Antibody variants against a Fido domain protein

An arginine on a helix, with aromatic side chains for neighbours, marks this site on a Fido domain-containing protein from the FCB group of bacteria. The binder is an antibody Fv.

Target sequence: MKNEIQYISFDEVLIVYQKTIEKSGGGFSGIRDKGGIESALNFIQNDLYYPDFIAKLSYLVFRFCSGHFFNDGNKRIALTLGVYFLHKNGHYWASVQFMQRMEAIVYHIAASHIGNDLLHRIIHCIVDCQDFEESLQIKIAHAMAKGELYDETE

Starting design: VH: QVQLQQSGPRLVRPSQTLSLTCAISGDSITELFTTWSWIRQSPSRGLEWLGRTFYYYEWRNKYAVSVESRITVNPDTSRNQFTLQLNSVTPEDTALYYCARAPGDFGFGTLFGYWGQGTLVTVSS VL: QSALTQPASVSGSPGQSITISCTGTSSDIGGGYYVHWYQQHPDKAPKVLLYENSKRASGVSSRFSGSKSGNTASLTISGLQAEDQADYHCQSFSSSDQLVFGGGTKLTVL

The predicted pose of the binder on its target:
Amino acid sequence: MKNEIQYISFDEVLIVYQKTIEKSGGGFSGIRDKGGIESALNFIQNDLYYPDFIAKLSYLVFRFCSGHFFNDGNKRIALTLGVYFLHKNGHYWASVQFMQRMEAIVYHIAASHIGNDLLHRIIHCIVDCQDFEESLQIKIAHAMAKGELYDETE
Amino acid sequence: QVQLQQSGPRLVRPSQTLSLTCAISGDSITELFTTWSWIRQSPSRGLEWLGRTFYYYEWRNKYAVSVESRITVNPDTSRNQFTLQLNSVTPEDTALYYCARAPGDFGFGTLFGYWGQGTLVTVSS
Amino acid sequence: QSALTQPASVSGSPGQSITISCTGTSSDIGGGYYVHWYQQHPDKAPKVLLYENSKRASGVSSRFSGSKSGNTASLTISGLQAEDQADYHCQSFSSSDQLVFGGGTKLTVL
Repeated sequence: MKNEIQYISFDEVLIVYQKTIEKSGGGFSGIRDKGGIESALNFIQNDLYYPDFIAKLSYLVFRFCSGHFFNDGNKRIALTLGVYFLHKNGHYWASVQFMQRMEAIVYHIAASHIGNDLLHRIIHCIVDCQDFEESLQIKIAHAMAKGELYDETE
Repeated sequence: QVQLQQSGPRLVRPSQTLSLTCAISGDSITELFTTWSWIRQSPSRGLEWLGRTFYYYEWRNKYAVSVESRITVNPDTSRNQFTLQLNSVTPEDTALYYCARAPGDFGFGTLFGYWGQGTLVTVSS
Repeated sequence: QSALTQPASVSGSPGQSITISCTGTSSDIGGGYYVHWYQQHPDKAPKVLLYENSKRASGVSSRFSGSKSGNTASLTISGLQAEDQADYHCQSFSSSDQLVFGGGTKLTVL
């Protein structure tokens, strides 16, 4: 079955941003890099660089965790956009589990403790609704041990 | 840390095939989202991206429109290197050739953070 | 052939500020794609100076700044110094899936 991937628009990012930051102040005053957001939302659509849904979701999470697009809430926005991208593309079970499974992991993505290969493996398991196998669990634990300072400001 | 070391002939006759090799150390050619490119430089055209390869379950190539009918970029996983082959060269292909690495977590695979030393190739009879 | 237009040369005296332009189209810079800048000294490979429009590479002086508006990106060097004498290249990505460079700008420090 051929399915066109449903992409997140800039307006949808803004909606997610406002809901995430609603009580701390709203509007566009908290956006640090509008051009970076626009570029990420355009480039994710390039099948030559991101050939399948798993590559595209990995990219989305990475860029919004690490790109410093907002003054605050980057990790929470990345998680919320990940859930939305999964749901939008029919991965309903994965979307329900995404926040819980990724919540601690995104801090280590932002700290550069989790590289591209590890992130891709994690996302693959989540999309397929599979438990992390032992070898993957060990790699995740090692990456998380590097960044035991969970209270760093974003 | 990551280093790109180029090798290959500096003189090629017209109509022949230009072939250059880029050996990679400090990184794997199969690193996800990382692209491996060839770029050339001449006084008349400046810097010119020629093509790239990267690995994601299979090797994936993209070439510049200007050379796409004549170019091949070949990865070699066992030797951790990649080659440029440019067929049917003319004097217009005389240039300083570079290989370059663009990691995907940095500039979307479009930012050339690591360059080889350059190889000046002359196409002349 | 270059898809991005840069002036062929620019000159300035020590201590002055200079700006190098890089103009593309709605298919590249104007389409929301990042601009990167490379500095190249004689007989050396280019090295990243600025990336993602305005971010400085590690070790690059705050005298170098970048901006983008519409189809045009700009590199500004303030407090010009002799070691700034080099070639400067802009680069972007196009909607036709091509990596595109500017023609390059030779900066001469007088």

Every structure and every shift in binding here comes from computation, not experiment. H: and L: mark the binder's heavy and light chains, each numbered sequentially, and unprefixed residues belong to the target. Each round mutates the incumbent, the best design so far, and is compared with it.

1. Problem: H:Y57 grazes D52, H120 and H124, L:G32 grazes G35 and S39, and L:L99 brushes Y49. What does H:Y57T + L:G32D + L:L99V do? Solution: It is predicted to impair binding, so the starting design stays. No reliable pose emerges, leaving the cause unclear.

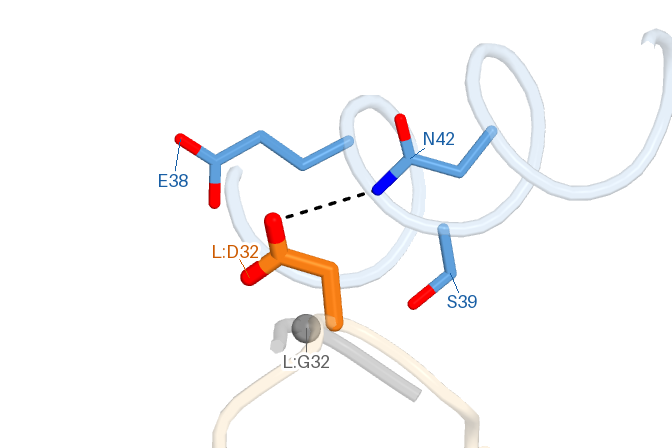
L:G32D near E38, S39 and N42, with the old side chain gray, the new one orange and target residues blue. Here and below, any dashes link polar atoms that lie close in one sampled model; a bond that most other predictions lack is treated as absent in the text.

2. Problem: H:F108 rests against S39, A40, F43, Y59 and R63, while H:E31 and H:T34 make no lasting contact. How does H:E31K + H:T34I + H:F108D fare? Solution: Predicted to improve binding, it becomes the incumbent. H:D108 still meets F43 and Y59, hydrogen-bonds to Y59 and forms a salt bridge with R63. H:K31 reaches D117, while H:I34 finds no partner. Better charge matching at both spots probably helps, though no mutation is isolated.

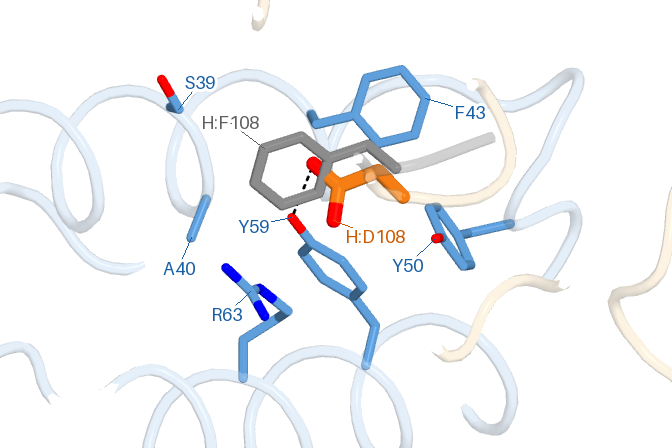
H:F108D among F43, Y59 and R63.

3. Problem: H:F33 nestles among Y50, A55, N116 and H120, L:Y34 touches S39 and hydrogen-bonds to R63, and L:L99 skims Y49. What follows from H:F33V + L:Y34R + L:L99F? Solution: The set is predicted to impair binding severely and yields no trustworthy pose. Valine may underfill the phenylalanine's space, and arginine may repel R63.

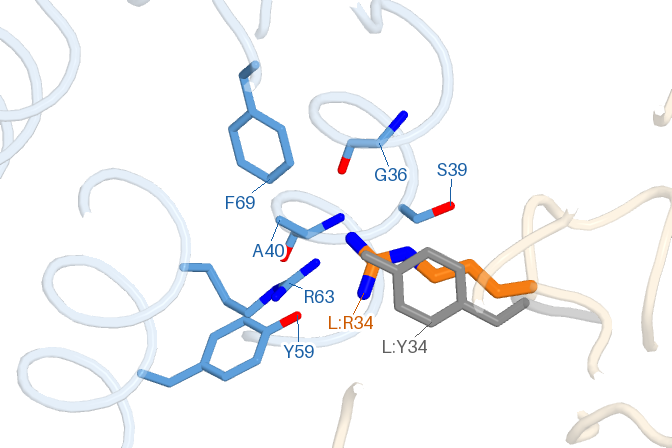
L:Y34R overlaid on the incumbent's pose, near S39, Y59 and R63.

4. Problem: H:R60 lies against P51, whereas H:F106 and H:Y114 lack steady contacts. What about H:R60L + H:F106H + H:Y114N? Solution: These mutations are predicted to impair binding. H:L60 still meets P51 and the others remain unengaged, so the contacts do not explain the loss.

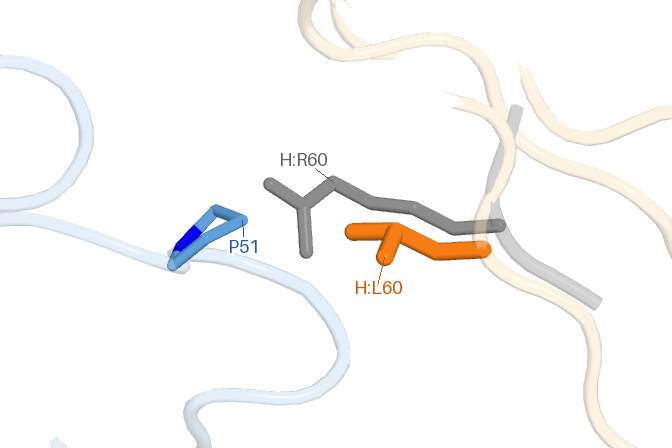
H:R60L beside P51.

5. Problem: L:Y34 meets S39 and bonds to R63, L:L99 brushes Y49, and H:F106 has no regular partner. Where does H:F106A + L:Y34F + L:L99I lead? Solution: Predicted binding is essentially unchanged, and the incumbent stays. L:F34 touches G36 and S39 without bonding to R63, L:I99 still brushes Y49, and H:A106 stays unengaged. H:D108 loses its bond to Y59, while H:T110 gains contact with Y49. The tyrosine hydroxyl seems dispensable, or its loss is offset.

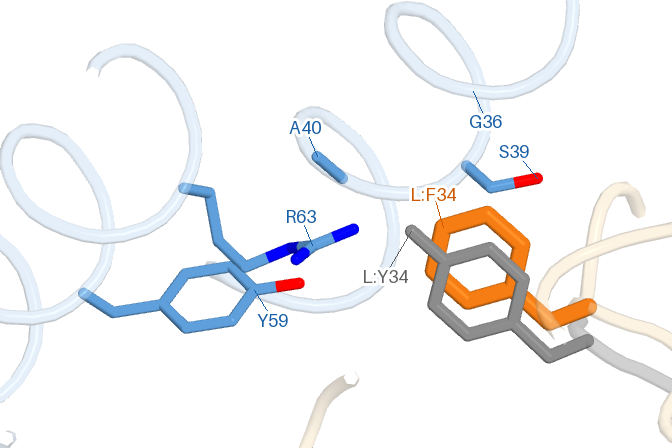
L:Y34F near G36, S39 and R63.

6. Problem: H:D108 engages F43, Y59 and R63, L:K55 sits near the like-charged R63, and H:F106 is unengaged. What comes of H:F106W + H:D108W + L:K55Q? Solution: The trio is predicted to impair binding greatly. H:W108 contacts S39, F43 and Y59, H:W106 grazes R63, and L:Q55 has no steady partner. H:K31 loses D117, H:L32 its backbone bond to D117, and H:F33 its contact with Y50. The missing salt bridge and added bulk may unseat the heavy chain.

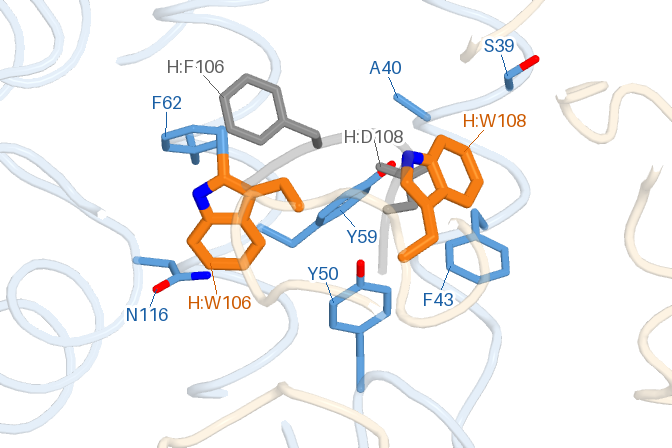
H:D108W + H:F106W with F43, Y59, F62 and N116.

7. Problem: H:Y56 lies on P51 and A55 and hydrogen-bonds to D52 and H120, H:D108 bonds to Y59 and R63, and H:R101 has no stable contact. How does H:Y56H + H:R101Q + H:D108I compare? Solution: It is predicted to impair binding sharply, and its placement is uncertain. Histidine may fall short of the tyrosine's partners, and isoleucine cannot form a salt bridge.

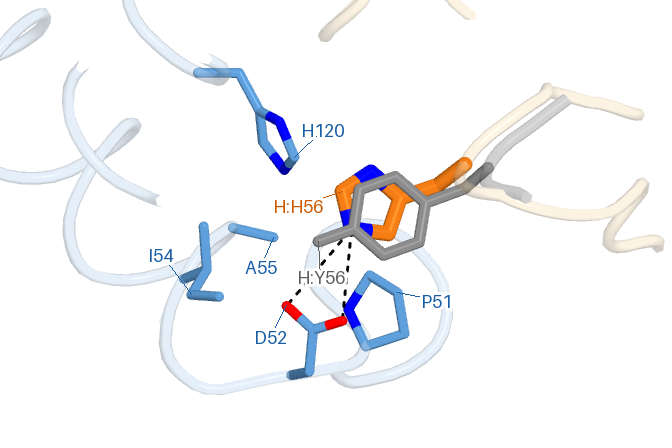
H:Y56H near P51, D52 and H120.

8. Problem: H:R52 skims L48 and Y49, H:Y56 bonds to D52 and H120, and L:Y34 bonds to R63. What does H:R52Q + H:Y56K + L:Y34R bring? Solution: Binding is predicted to be badly impaired, with no dependable pose. Lysine probably cannot replace the ring's packing, even near acidic D52, and arginine may be unwelcome beside R63.

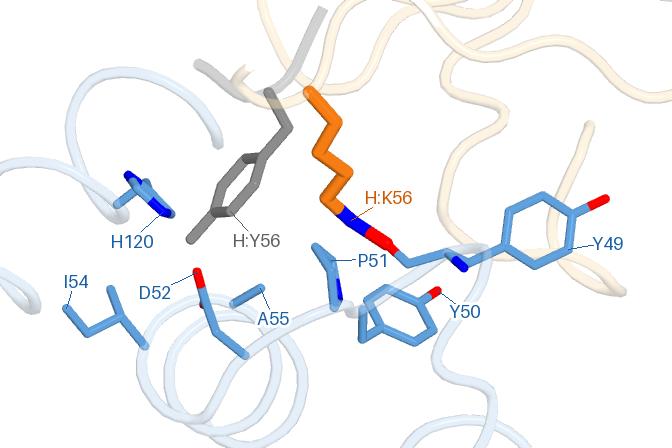
H:Y56K with P51, D52, A55 and H120.

9. Problem: L:F93 spans F43 and Y49, L:L99 grazes Y49, and H:F106 lacks a firm contact. What happens with H:F106P + L:F93L + L:L99I? Solution: The combination is predicted to impair binding. L:L93 keeps F43 but loses Y49, while contacts at the other positions are unchanged. Reduced aromatic packing is a plausible cause, though proline could also strain its loop.

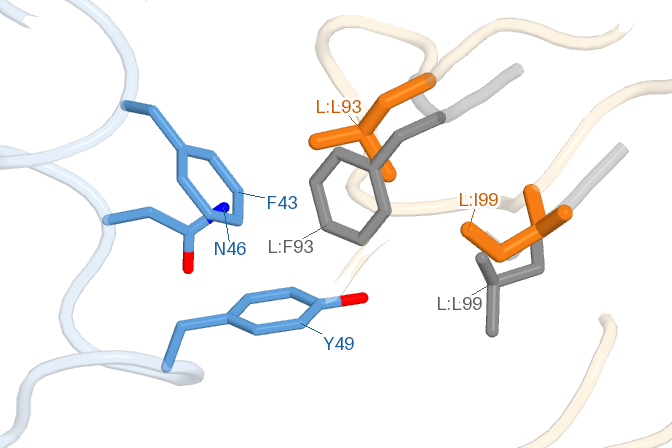
L:F93L + L:L99I beside F43, N46 and Y49.

10. Problem: H:Y56 bonds to D52 and H120, L:F93 covers F43 and Y49, and L:D97 bonds to N46 and touches L48. What of H:Y56T + L:F93N + L:D97T? Solution: Together they are predicted to impair binding heavily. No clear pose results, but trading both rings for small polar groups likely strips away packing.

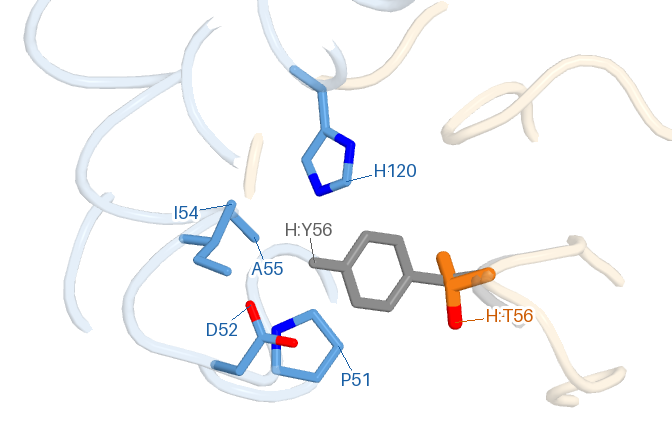
H:Y56T placed on the incumbent's pose, near P51, D52 and H120.

11. Problem: H:F33 contacts Y50, A55, N116 and H120, L:Y33 leans on F43, and H:Y114 has no lasting partner. How does H:F33M + H:Y114P + L:Y33H turn out? Solution: It is predicted to impair binding markedly and cannot be placed reliably. Methionine and histidine may fit less well than the original rings, or proline may distort the base of CDR-H3.

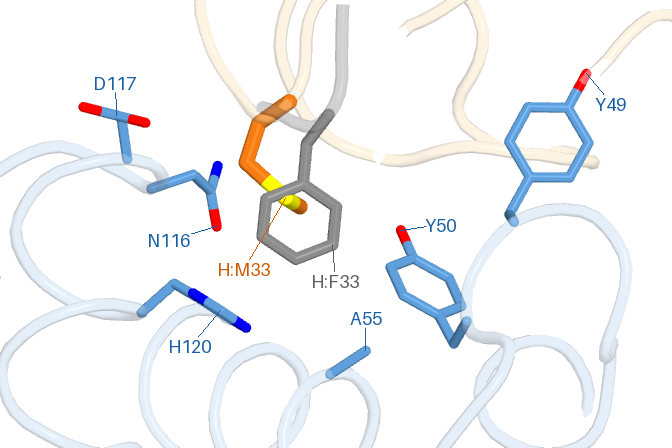
H:F33M overlaid on the incumbent's pose, among Y50, A55, N116 and H120.

12. Problem: H:F54 rests on L48, L:L99 brushes Y49, and H:L111 makes no steady contact. What results from H:F54M + H:L111I + L:L99H? Solution: Strongly impaired binding is predicted, without a convincing pose. Such modest contacts hardly explain it, so packing within the antibody may be disturbed.

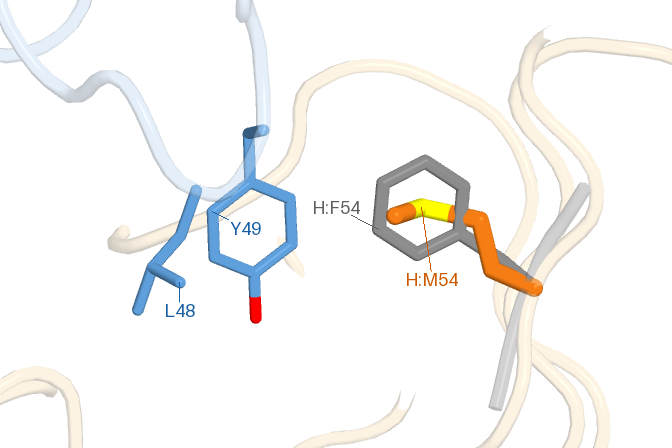
H:F54M set on the incumbent's pose, beside L48 and Y49.

13. Problem: H:F33 sits among Y50, A55, N116 and H120, H:D105 touches F62 and bonds to N116, and L:Y34 meets S39 and R63. What does H:F33D + H:D105Q + L:Y34Q change? Solution: The set is predicted to impair binding steeply, and the pose is unresolved. Aspartate probably suits the phenylalanine's niche poorly, and the bonds to N116 may suffer too.

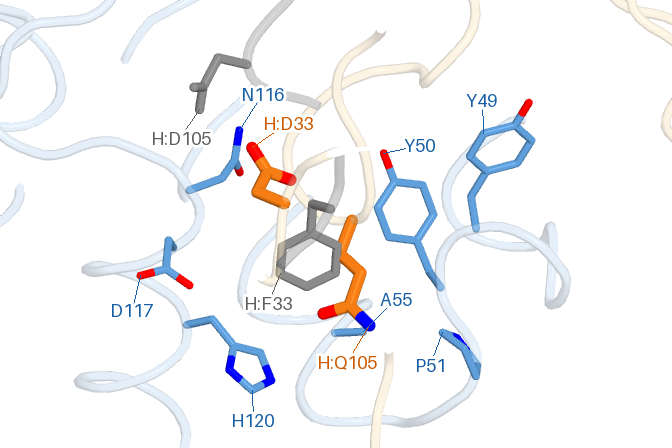
H:D105Q + H:F33D laid onto the incumbent's pose, near Y50, N116 and D117.

14. Problem: L:G31 bonds to N42 through its backbone, L:D97 bonds to N46 and touches L48, and H:G113 is unengaged. How does H:G113D + L:G31S + L:D97S fare? Solution: It is predicted to improve binding and becomes the incumbent. Both serines preserve the hydrogen bonds, L:S97 gives up L48, and H:D113 makes no steady contact. The contacts leave the gain unexplained, though replacing glycines may steady the loops.

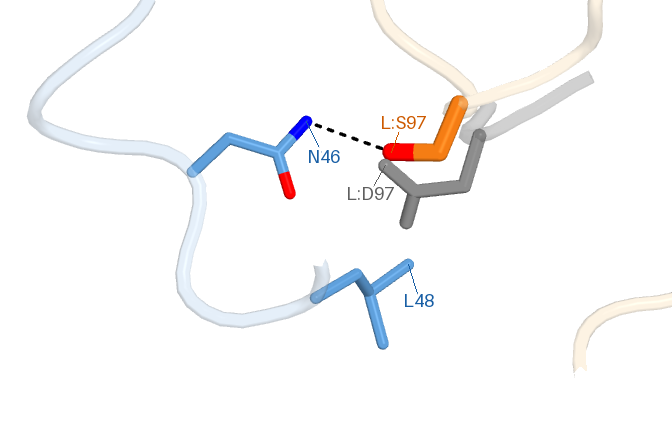
L:D97S beside N46 and L48.

15. Problem: H:K31 touches D117, H:F33 meets Y50, A55, N116 and H120, and H:R60 lies on P51. What follows from H:K31E + H:F33Q + H:R60I? Solution: These mutations are predicted to impair binding severely, leaving no credible pose. Glutamate may repel D117, and glutamine likely cannot supply the ring's nonpolar packing.

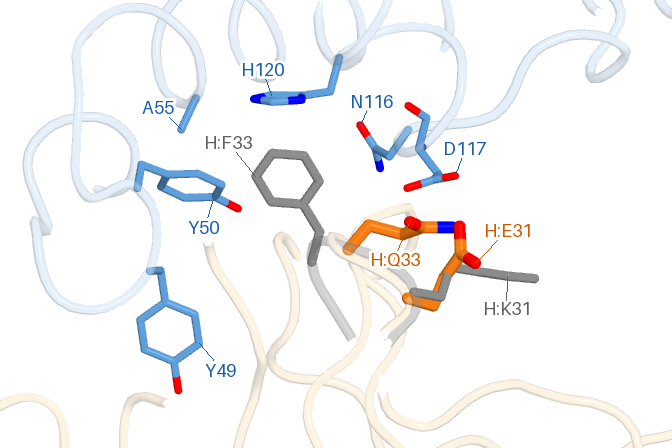
H:F33Q + H:K31E overlaid on the incumbent's pose, near Y50, D117 and H120.

The best design overall is that of round 14, carrying H:E31K + H:T34I + H:F108D + H:G113D + L:G31S + L:D97S. It is predicted to bind far better than the start, with moderate confidence in its modelled interface.

Final design: VH: QVQLQQSGPRLVRPSQTLSLTCAISGDSITKLFITWSWIRQSPSRGLEWLGRTFYYYEWRNKYAVSVESRITVNPDTSRNQFTLQLNSVTPEDTALYYCARAPGDFGDGTLFDYWGQGTLVTVSS VL: QSALTQPASVSGSPGQSITISCTGTSSDIGSGYYVHWYQQHPDKAPKVLLYENSKRASGVSSRFSGSKSGNTASLTISGLQAEDQADYHCQSFSSSSQLVFGGGTKLTVL

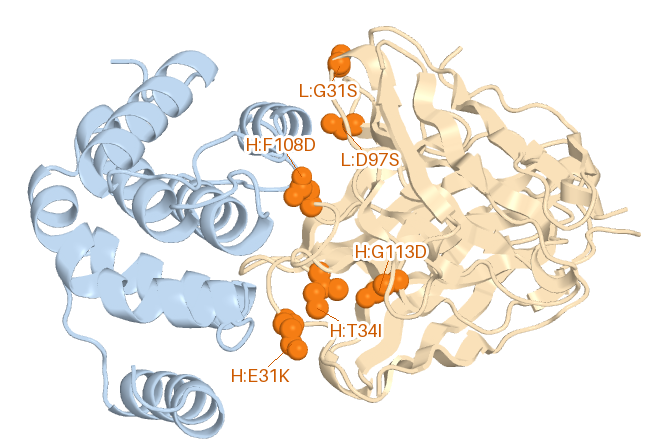
The final complex, with the target pale blue, the binder pale orange and side chains that differ from the start as orange spheres.

The predictions favor a binder that matches the target's charges and keeps aromatic rings on its nonpolar patches, although grouped mutations make each preference an inference. Around R63 they favor acids, H:D108 and L:E52, with tyrosine or phenylalanine at L:34. Near D117 they favor H:K31 and H:L32. Rings carry much of the packing: H:F33 against Y50 and A55, H:Y56 between P51, D52 and H120, H:F54 by L48 and Y49, and L:Y33 and L:F93 on F43. Short polar side chains supply hydrogen bonds, from H:D105 to N116 and from L:S97 to N46. The predictions argue against shrinking those rings or swapping them for polar or flexible side chains, against a large hydrophobe at H:108, and against adding positive charge beside R63.